Binder mutations against ribosomal RNA large subunit methyltransferase H

The target is bacterial ribosomal RNA large subunit methyltransferase H.

Target sequence: MLKANRLSIYAIGKIKKKWIREGINQYKKRMPDLIINESKSFNIDNIRVNNIIICLTEEGKSFSSTELTSLLLNFKNKKINFLIGDADGIPSDIKDKSHLLLSLSPLTFPHELARLILVEQIYRVISISNGSPYHRA

Starting binder sequence: GEEEELEELEEAFLDEGGEGVPDEDLREIARLVVGDDFDPKFKLRIFAAFIEHAEEKGDPEQRRAILSAARRVAREVRRLRQ

Predicted structure:
């Protein structure tokens, strides 16, 4: 079973669009233990120890929600950290140190929307792991 | 206000021509981003952001597919207001 306190998001930059922040907060209320850290740069050394690093990038691998749930469950009790870059993406040296490169969609979309999509995906995979009705379709 | 802004988006999507059947990936994205828990008016904002981005990229095929999904949601929003 996945619990929100094992999952963190490290994102570069602030969300400027109010409606995106409101959407993220709507899911954050349902996962109060999910940590969302905003910064100007990644400090990979502070993240990596005994942790899983997953970089969100367009060249990453795509998964169905069910497949992603199974993958995250295989990490057992390790903390799982999702990294979201700015419009310029994630530096290649950071991607080289990650355990997985993940793509959220074959569609292109505004960079700020990626954080909202990720928060929704996290809620969905937690729901799948709990047998919750949120993922019934 | 915000309610007026959403009504303008709804009308814009309903007035736009060009029906298309969304591909499987677009349907999955629409479901993921706008899930059953999102209120329909919020979904219209998400689709508007996708459409604006597709216009900026010059991707008319993506724009048309997203518009098809947005029209379905706009019809639902109109129905709920009555």
């Amino acid at each position: 079973m996945l619990k929100a306190n094992r999952l963190s998001i490290y994102a570069i930059g602030k969300i400027k669009k109010k409606w995106i922040r409101e959407g993220i907060n709507q899911y954050k209320k349902r996962m109060p233990d999910l940590i969302i850290n905003e910064s100007k740069s990644f400090n990979i050394d502070n993240i990596r120890v005994n942790n899983i690093i997953i970089c969100l990038t367009e060249e990453g691998k795509s998964f169905s929600s069910t497949e992603l749930t199974s993958l995250l469950l295989n990490f057992k009790n390790k903390k799982i950290n999702f990294l979201i870059g700015d419009a310029d993406g994630i530096p290649s040296d950071i991607k080289d140190k990650s355990h997985l490169l993940l793509s959220l969609s074959p569609l292109t979309f505004p960079h700020e929307l990626a954080r909202l999509i990720l928060v929704e995906q996290i809620y969905r995979v937690i729901s799948i792991s709990n047998g919750s009705p949120y993922h019934r379709a | 206000g915000e309610e007026e802004e959403l009504e303008e988006l709804e009308e814009a999507f309903l007035d736009e021509g060009g029906e298309g059947v969304p591909d499987e990936d677009l349907r999955e994205i629409a479901r993921l981003v706008v899930g059953d828990d999102f209120d329909p008016k919020f979904k219209l904002r998400i689709f508007a952001a996708f459409i604006e981005h597709a216009e900026e990229k010059g991707d008319p095929e993506q724009r048309r597919a997203i518009l098809s999904a947005a029209r379905r949601v706009a019809r639902e929003v109109r129905r709920l207001r009555q």

All structures here are modeled, and every statement about binding is a prediction from those models rather than a measurement.

1. The first mutant combines D25W, L32H and F42D. In the starting binder, our baseline, Asp25 has no steady partner, Leu32 grazes target Gln121, and Phe42 lies against target Trp19, Gly23 and Leu116. The combination is expected to reduce affinity, and the baseline stays. No reliable pose emerges, but a carboxylate at 42, facing a nonpolar patch, is a plausible culprit.

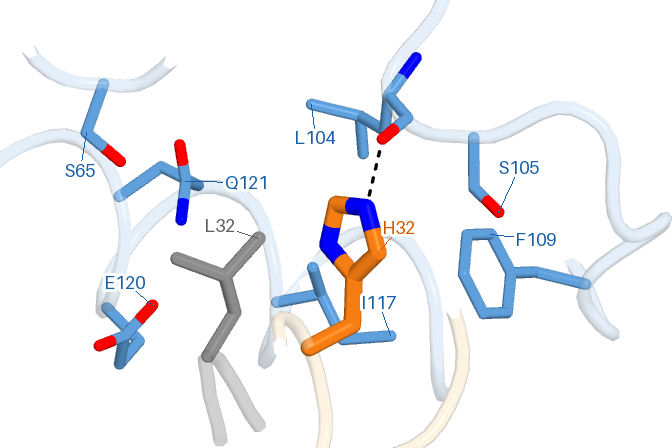
L32H near target Ile117, Glu120 and Gln121, with the old side chain gray, the new one orange and target residues blue. In every panel, a dashed line is a polar contact in that particular model; some don't hold up in repeat predictions, and the text doesn't count them.

2. Next come E2S, L32A and V33T. Glu2 sits near the like-charged target Glu22, Leu32 skims target Gln121, and Val33 brushes target Ile117 and Glu120. These mutations are expected to enhance affinity, and all three enter the baseline. Thr33 hydrogen-bonds to target Ser105 and packs against it and Ile117, while binder Ile29 gains target Pro106 and Phe42 loses target Leu116. Threonine keeps valine's branched shape while adding a hydroxyl, which may suit this partly polar spot, though the smaller Ala32 or the removed repulsion could also contribute.

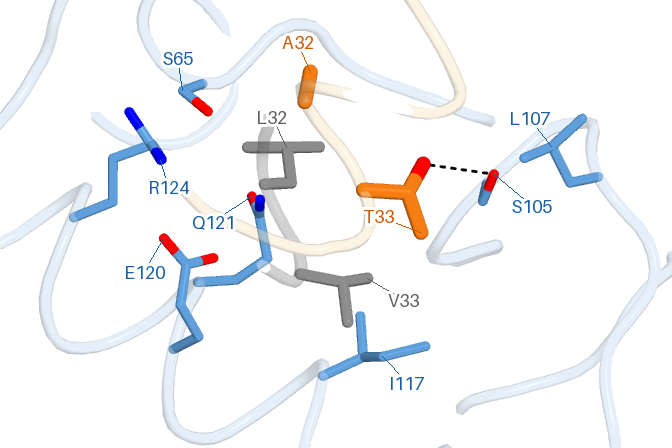
L32A and V33T beside target Ser105, Ile117, Gln121 and Arg124.

3. This mutant carries E28M, A49Y and H53F. Glu28 makes no lasting contact, Ala49 just reaches target Pro110 and Leu113, and His53 rests on the target's Thr108, Phe109 and Pro110. A large reduction in affinity is expected, so the baseline stands. The model cannot place the binder with confidence. Tyrosine may be too big for position 49, and phenylalanine lacks histidine's polar nitrogens.

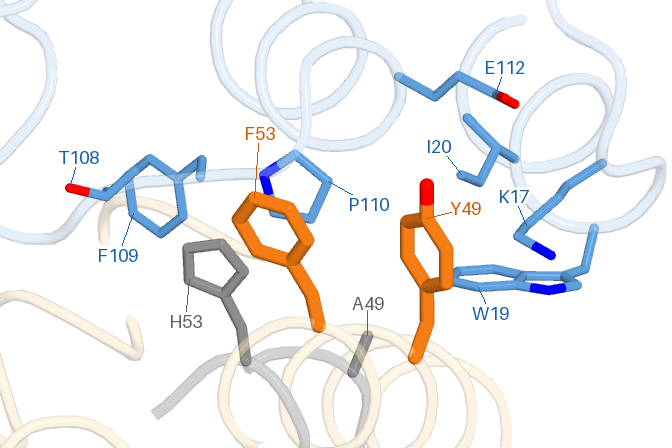
A49Y and H53F with target Trp19, Thr108, Phe109 and Pro110.

4. Here the mutations are T33M, H53D and Q62L. Thr33 bonds to target Ser105, His53 covers the target loop from Thr108 to Pro110, and Gln62 packs on target Leu107 while hydrogen-bonding to the Thr108 backbone. The mutant is expected to reduce affinity sharply and is dropped. Its pose is uncertain, perhaps because two hydrogen-bonding side chains and a packing ring disappear together.

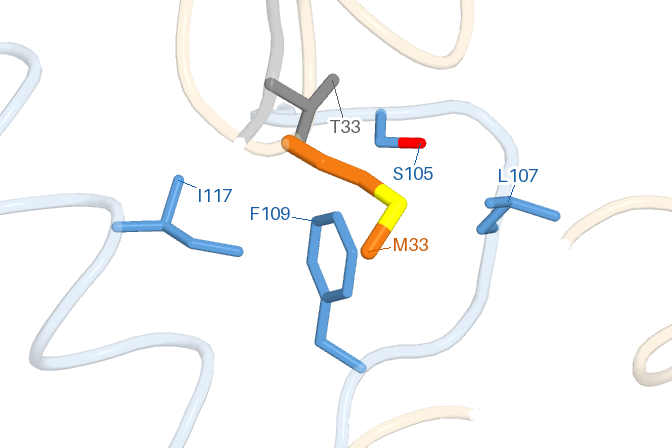
T33M among target Ser105, Leu107, Phe109 and Ile117.

5. D25A is paired with A32L. Asp25 has no regular contact, and Ala32 lightly touches target Glu120, Gln121 and Arg124. The pair is expected to reduce affinity and is not kept. Leu32 packs on target Ile117, but the binder shifts, Thr33 loses its bond to target Ser105, and Ile29 yields target Pro106 to Glu28. I suspect the larger side chain keeps the binder's second helix from seating as before.

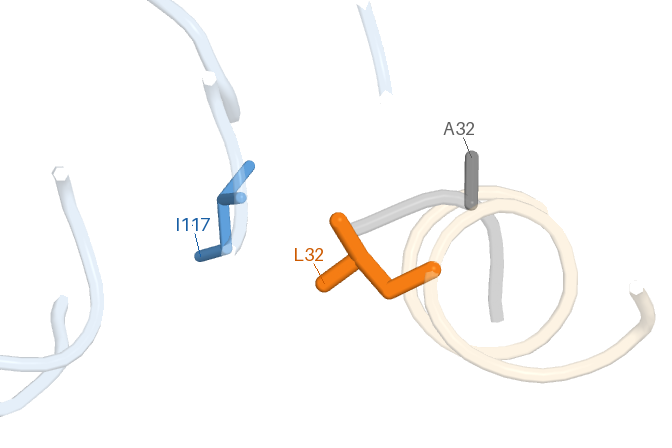
A32L and target Ile117, with the old binder superposed on the new pose.

6. Now take T33N, F38M and I46V. Thr33 engages target Ser105 and Ile117, Phe38 lies on target Tyr27, Leu116 and Glu120, and Ile46 meets target Trp19 and Leu116. Affinity is expected to fall, leaving the baseline unchanged. Asn33 only grazes target Glu120, Met38 retains just Tyr27, and Val46 just Trp19. Losing the Ser105 bond and contact with Leu116 could account for the drop.

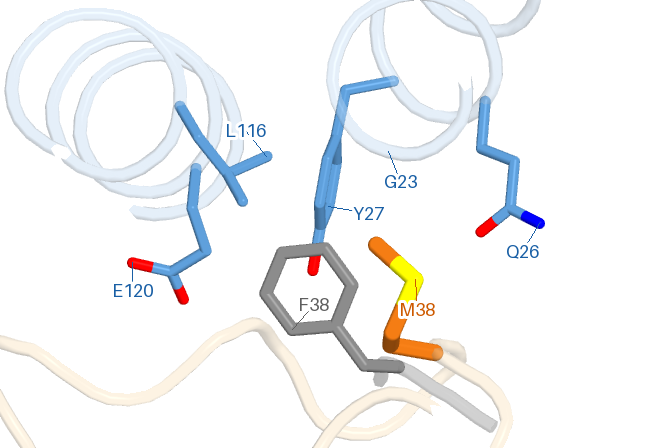
F38M facing target Tyr27, Leu116 and Glu120.

7. The next set is D39Q, F42Q and H53M. Asp39 skims target Gln26, Phe42 packs against target Trp19, Glu22 and Gly23, and His53 sits on the target's Thr108 to Pro110 loop. Together they are expected to reduce affinity greatly, and none is retained. There is no dependable pose to inspect, though a polar amide seems a poor partner for Trp19, and methionine may not reproduce histidine's fit.

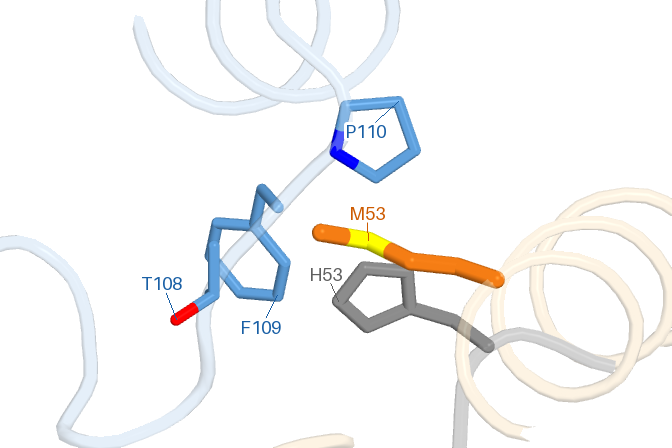
H53M beside target Thr108, Phe109 and Pro110.

8. L26V, A30E and F38L go in together. Leu26 and Ala30 both lie at the edge of target Leu107, while Phe38 contacts target Tyr27, Leu116 and Glu120. The expected loss of affinity is large, and the baseline holds. The binder finds no convincing placement. Glu30 may push charge and bulk toward the nonpolar Leu107, but the three effects cannot be separated.

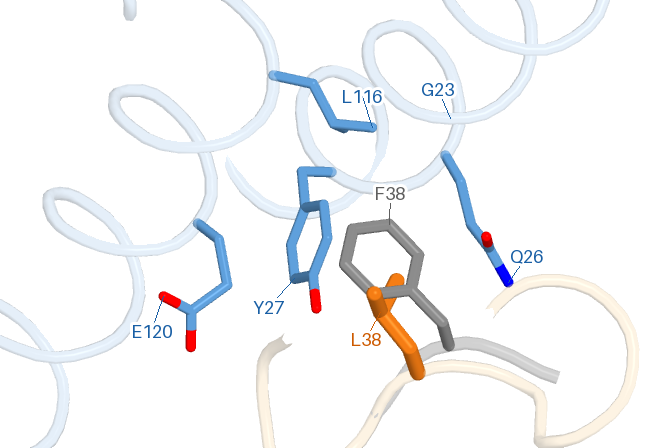
F38L near target Tyr27, Leu116 and Glu120.

9. This mutant has D37P, F42W and H53E. Asp37 forms a salt bridge with target Arg30 and packs on Tyr134, Phe42 covers target Trp19 and Gly23, and His53 meets target Phe109 and its neighbors. It is expected to reduce affinity severely and is set aside. With the pose unresolved, the lost salt bridge, extra bulk at 42 and a charge against the target's nonpolar loop residues are all candidates.

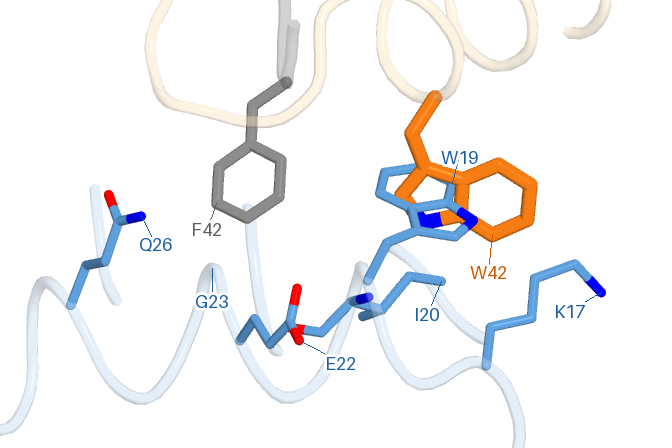
F42W near target Trp19, Glu22 and Gly23, with the mutant superposed on the baseline pose.

10. R31N is combined with F50W. Arg31 has no steady partner, whereas Phe50 packs among target Leu107, Phe109, Leu113 and Ile117. The pair is expected to enhance affinity and becomes part of the baseline. Trp50 keeps Leu107 and Phe109 and adds a hydrogen bond to the target's Thr108 backbone, while Asn31 merely brushes target Arg136. Binder Asp37 also gains a bond to target Tyr27. An indole offers both a nonpolar face and an NH donor, an attractive explanation, although F50W is not tested alone.

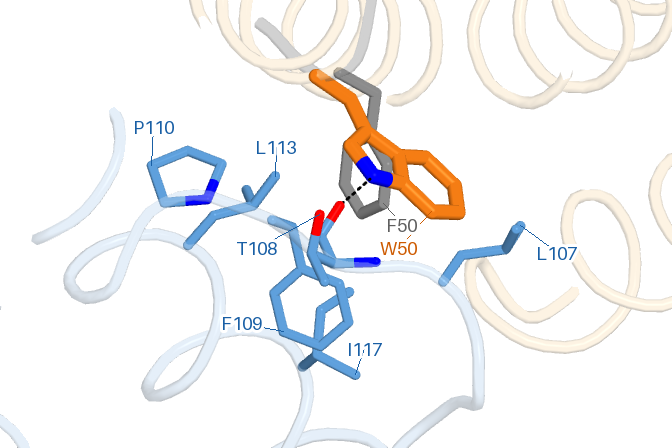
F50W with target Leu107, Thr108, Phe109, Leu113 and Ile117.

11. Here we have D25A, A32L and F42M. Asp25 has no stable contact, Ala32 now makes a backbone hydrogen bond with target Arg124, and Phe42 touches target Trp19, Gly23 and Leu116. A reduction in affinity is expected, so the mutant is passed over. Met42 holds only Trp19 and Leu32 has no steady partner. Binder Asp36 loses its salt bridge to target Arg136, and Asp37 its bond to target Tyr27. Leucine at 32 may be unsettling this polar region.

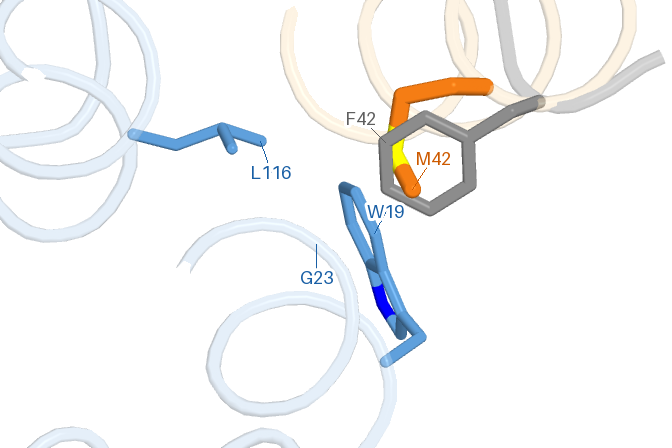
F42M with target Trp19, Gly23 and Leu116.

12. D36V and D37N alter neighboring loop residues. Asp36 pairs with target Arg136, while Asp37 pairs with target Arg30, hydrogen-bonds to Tyr27 and Tyr134, and packs on Tyr123. Neutralizing them is expected to reduce affinity, and both aspartates stay. Val36 only skims target Arg124, Asn37 keeps just Tyr134, and Ala32 loses its backbone bond. The two missing salt bridges are the likeliest cause in this background.

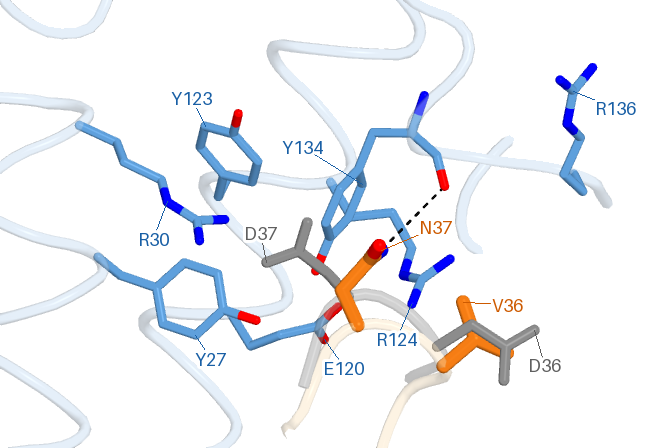
D36V and D37N among target Tyr27, Arg30, Tyr134 and Arg136.

13. This mutant brings together D25A, A32L and D37L. Asp25 has no fixed partner, Ala32 bonds to target Arg124, and Asp37 engages target Arg30 and the surrounding tyrosines. Affinity is expected to drop steeply, and the baseline remains. The binder moves, placing Leu32 on target Phe109 and Leu37 on Tyr27, while Thr33 loses target Ser105 and Ile117. The new hydrophobic contacts apparently do not repay the polar ones given up.

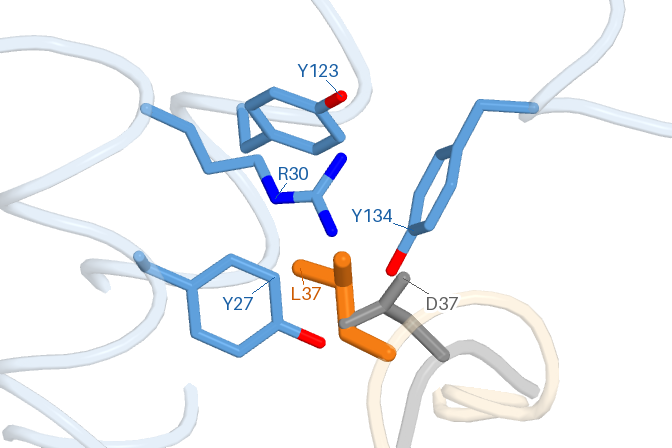
D37L near target Tyr27, Arg30, Tyr123 and Tyr134, with the old binder superposed on the new pose.

14. S2E and A32L restore two starting residues. Ser2 makes no consistent contact, and Ala32 has its backbone bond to target Arg124. The reversion is expected to reduce affinity substantially and is discarded. Glu2 finds no steady partner, Leu32 lies on target Ser105, and binder Gln62 loses its bond to the target's Thr108 backbone. Leucine again looks the more likely cause, though a charge effect from Glu2 is possible.

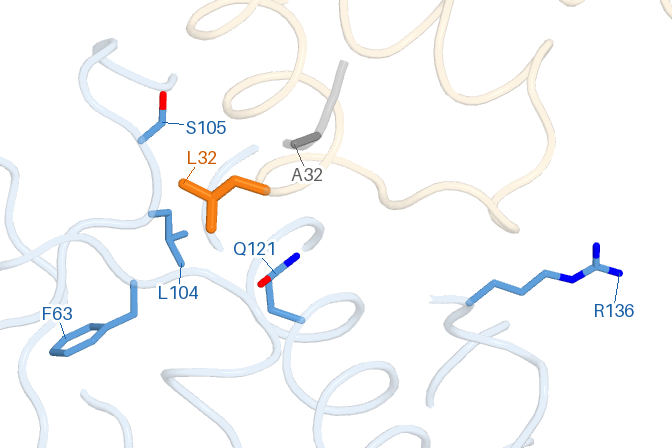
A32L near target Leu104, Ser105 and Gln121.

15. Next are D36L, F42I and A49G. Asp36 is paired with target Arg136, Phe42 spans target Trp19, Gly23 and Leu116, and Ala49 also touches Trp19. Much lower affinity is expected, so nothing carries forward. The modeled placement is unreliable. Besides removing a salt bridge, the mutations may degrade packing around Trp19, and glycine tends to destabilize a helix.

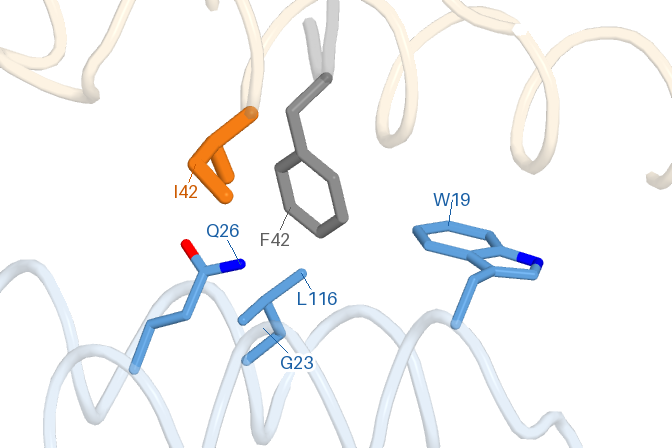
F42I beside target Trp19, Gly23 and Leu116.

16. F38L is joined by I46Q and Q62L. Phe38 contacts target Tyr27, Leu116 and Glu120, Ile46 sits among target Trp19, Leu113 and Leu116, and Gln62 bonds to the target's Thr108 backbone. The trio is expected to reduce affinity markedly and is not adopted. No trustworthy pose results, plausibly because a polar group enters a hydrophobic site at 46 while a hydrogen-bonding group leaves 62.

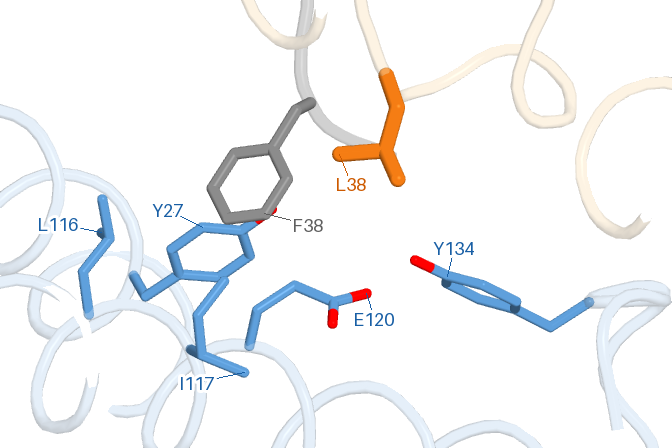
F38L near target Tyr27, Leu116 and Glu120, with the mutant superposed on the baseline pose.

17. This mutant contains F38Y, R45Y and A49L. Phe38 rests on target Tyr27, Leu116 and Glu120, and Arg45 and Ala49 both pack on target Trp19. The expectation is a major reduction in affinity, and the baseline is retained. The model settles on no clear binding mode. Crowding around Trp19 is a reasonable guess, and the added hydroxyl at 38 may also fit poorly.

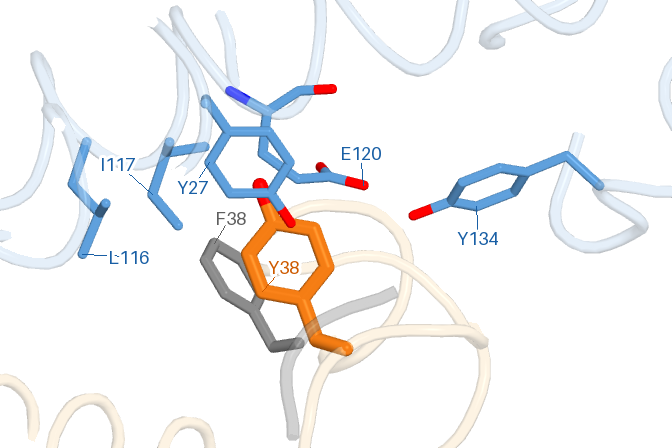
F38Y near target Tyr27, Leu116 and Glu120, with the mutant superposed on the baseline pose.

18. Now D25A accompanies F38T and F42M. Asp25 has no persistent contact, Phe38 packs on target Tyr27, Leu116 and Glu120, and Phe42 on target Trp19, Gly23 and Leu116. This combination is expected to enhance affinity, and all three join the baseline. Thr38 only grazes Tyr27 and Glu120, Met42 keeps Trp19 and Gly23, and binder Asp37 lets go of Tyr27. Meanwhile Thr33 gains a backbone bond to target Gln121, and Trp50 reaches target Pro110. Smaller side chains may let the helices seat better, but the contacts do not fully explain the gain. The contrast with mutant 11 implicates Thr38, Ala32 or both.

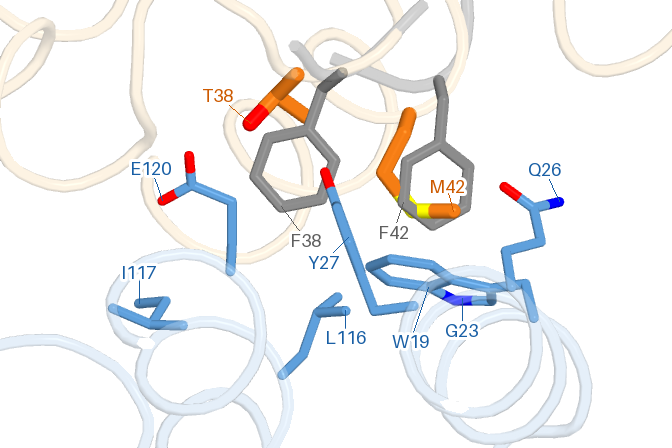
F38T and F42M with target Trp19, Gly23, Tyr27, Leu116 and Glu120.

19. A32L, D37L and R75A are applied together. Ala32 bonds through its backbone to target Arg124, while neither Asp37 nor Arg75 has a steady partner in this baseline. The mutant is expected to reduce affinity heavily and is left behind. Leu37 packs on target Tyr27 and Glu120, but Leu32 has no stable contact, Thr33 loses its backbone bonds to target Gln121 and Arg124, and Trp50 loses target Pro110. Once more, bulk at 32 may be disturbing the fit.

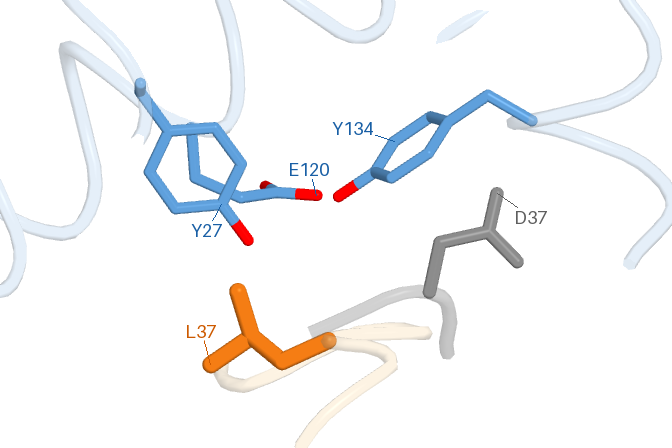
D37L among target Tyr27, Glu120 and Tyr134.

The best design is mutant 18, which carries E2S, D25A, R31N, L32A, V33T, F38T, F42M and F50W. Its interface is modeled with confidence, and its affinity is expected to be far higher than the starting binder's.

Final binder sequence: GSEEELEELEEAFLDEGGEGVPDEALREIANATVGDDTDPKMKLRIFAAWIEHAEEKGDPEQRRAILSAARRVAREVRRLRQ

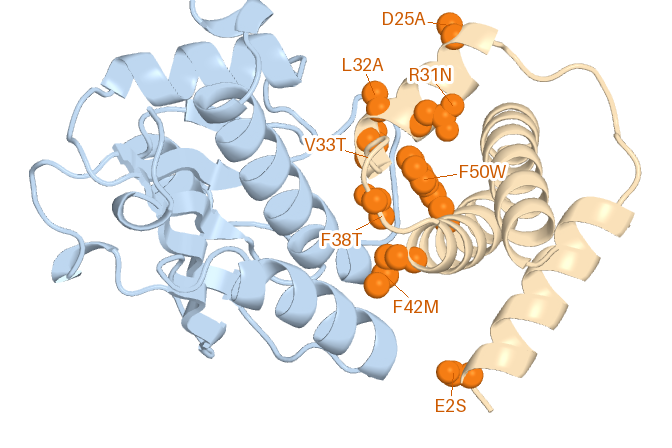
The final complex, with the target pale blue, the binder pale orange and side chains that differ from the start as orange spheres.

The predictions favor a binder that meets the target's Ser105 to Pro110 loop with both packing and hydrogen bonds. Binder Ile29 supplies aliphatic contact with target Pro106 and Leu107, Trp50 and His53 set rings against Phe109 and Pro110, and Trp50 and Gln62 bond to the Thr108 backbone. Small side chains are favored at binder 32 and 33, where Thr33 bonds to target Ser105 and the pair makes backbone hydrogen bonds with target Gln121 and Arg124. Around target Trp19, the models prefer methionine or phenylalanine at binder 42, isoleucine at 46, the long Arg45 and a small alanine at 49. Position 38 need not be aromatic, and the loop aspartates appear useful in an earlier baseline but are not among the final design's main contacts.

The predictions argue against leucine at 32, polar side chains at 42 or 46, bulk at 49, and replacing Thr33, His53 or Gln62. Since every mutant changes several residues, these preferences are inferences from combinations.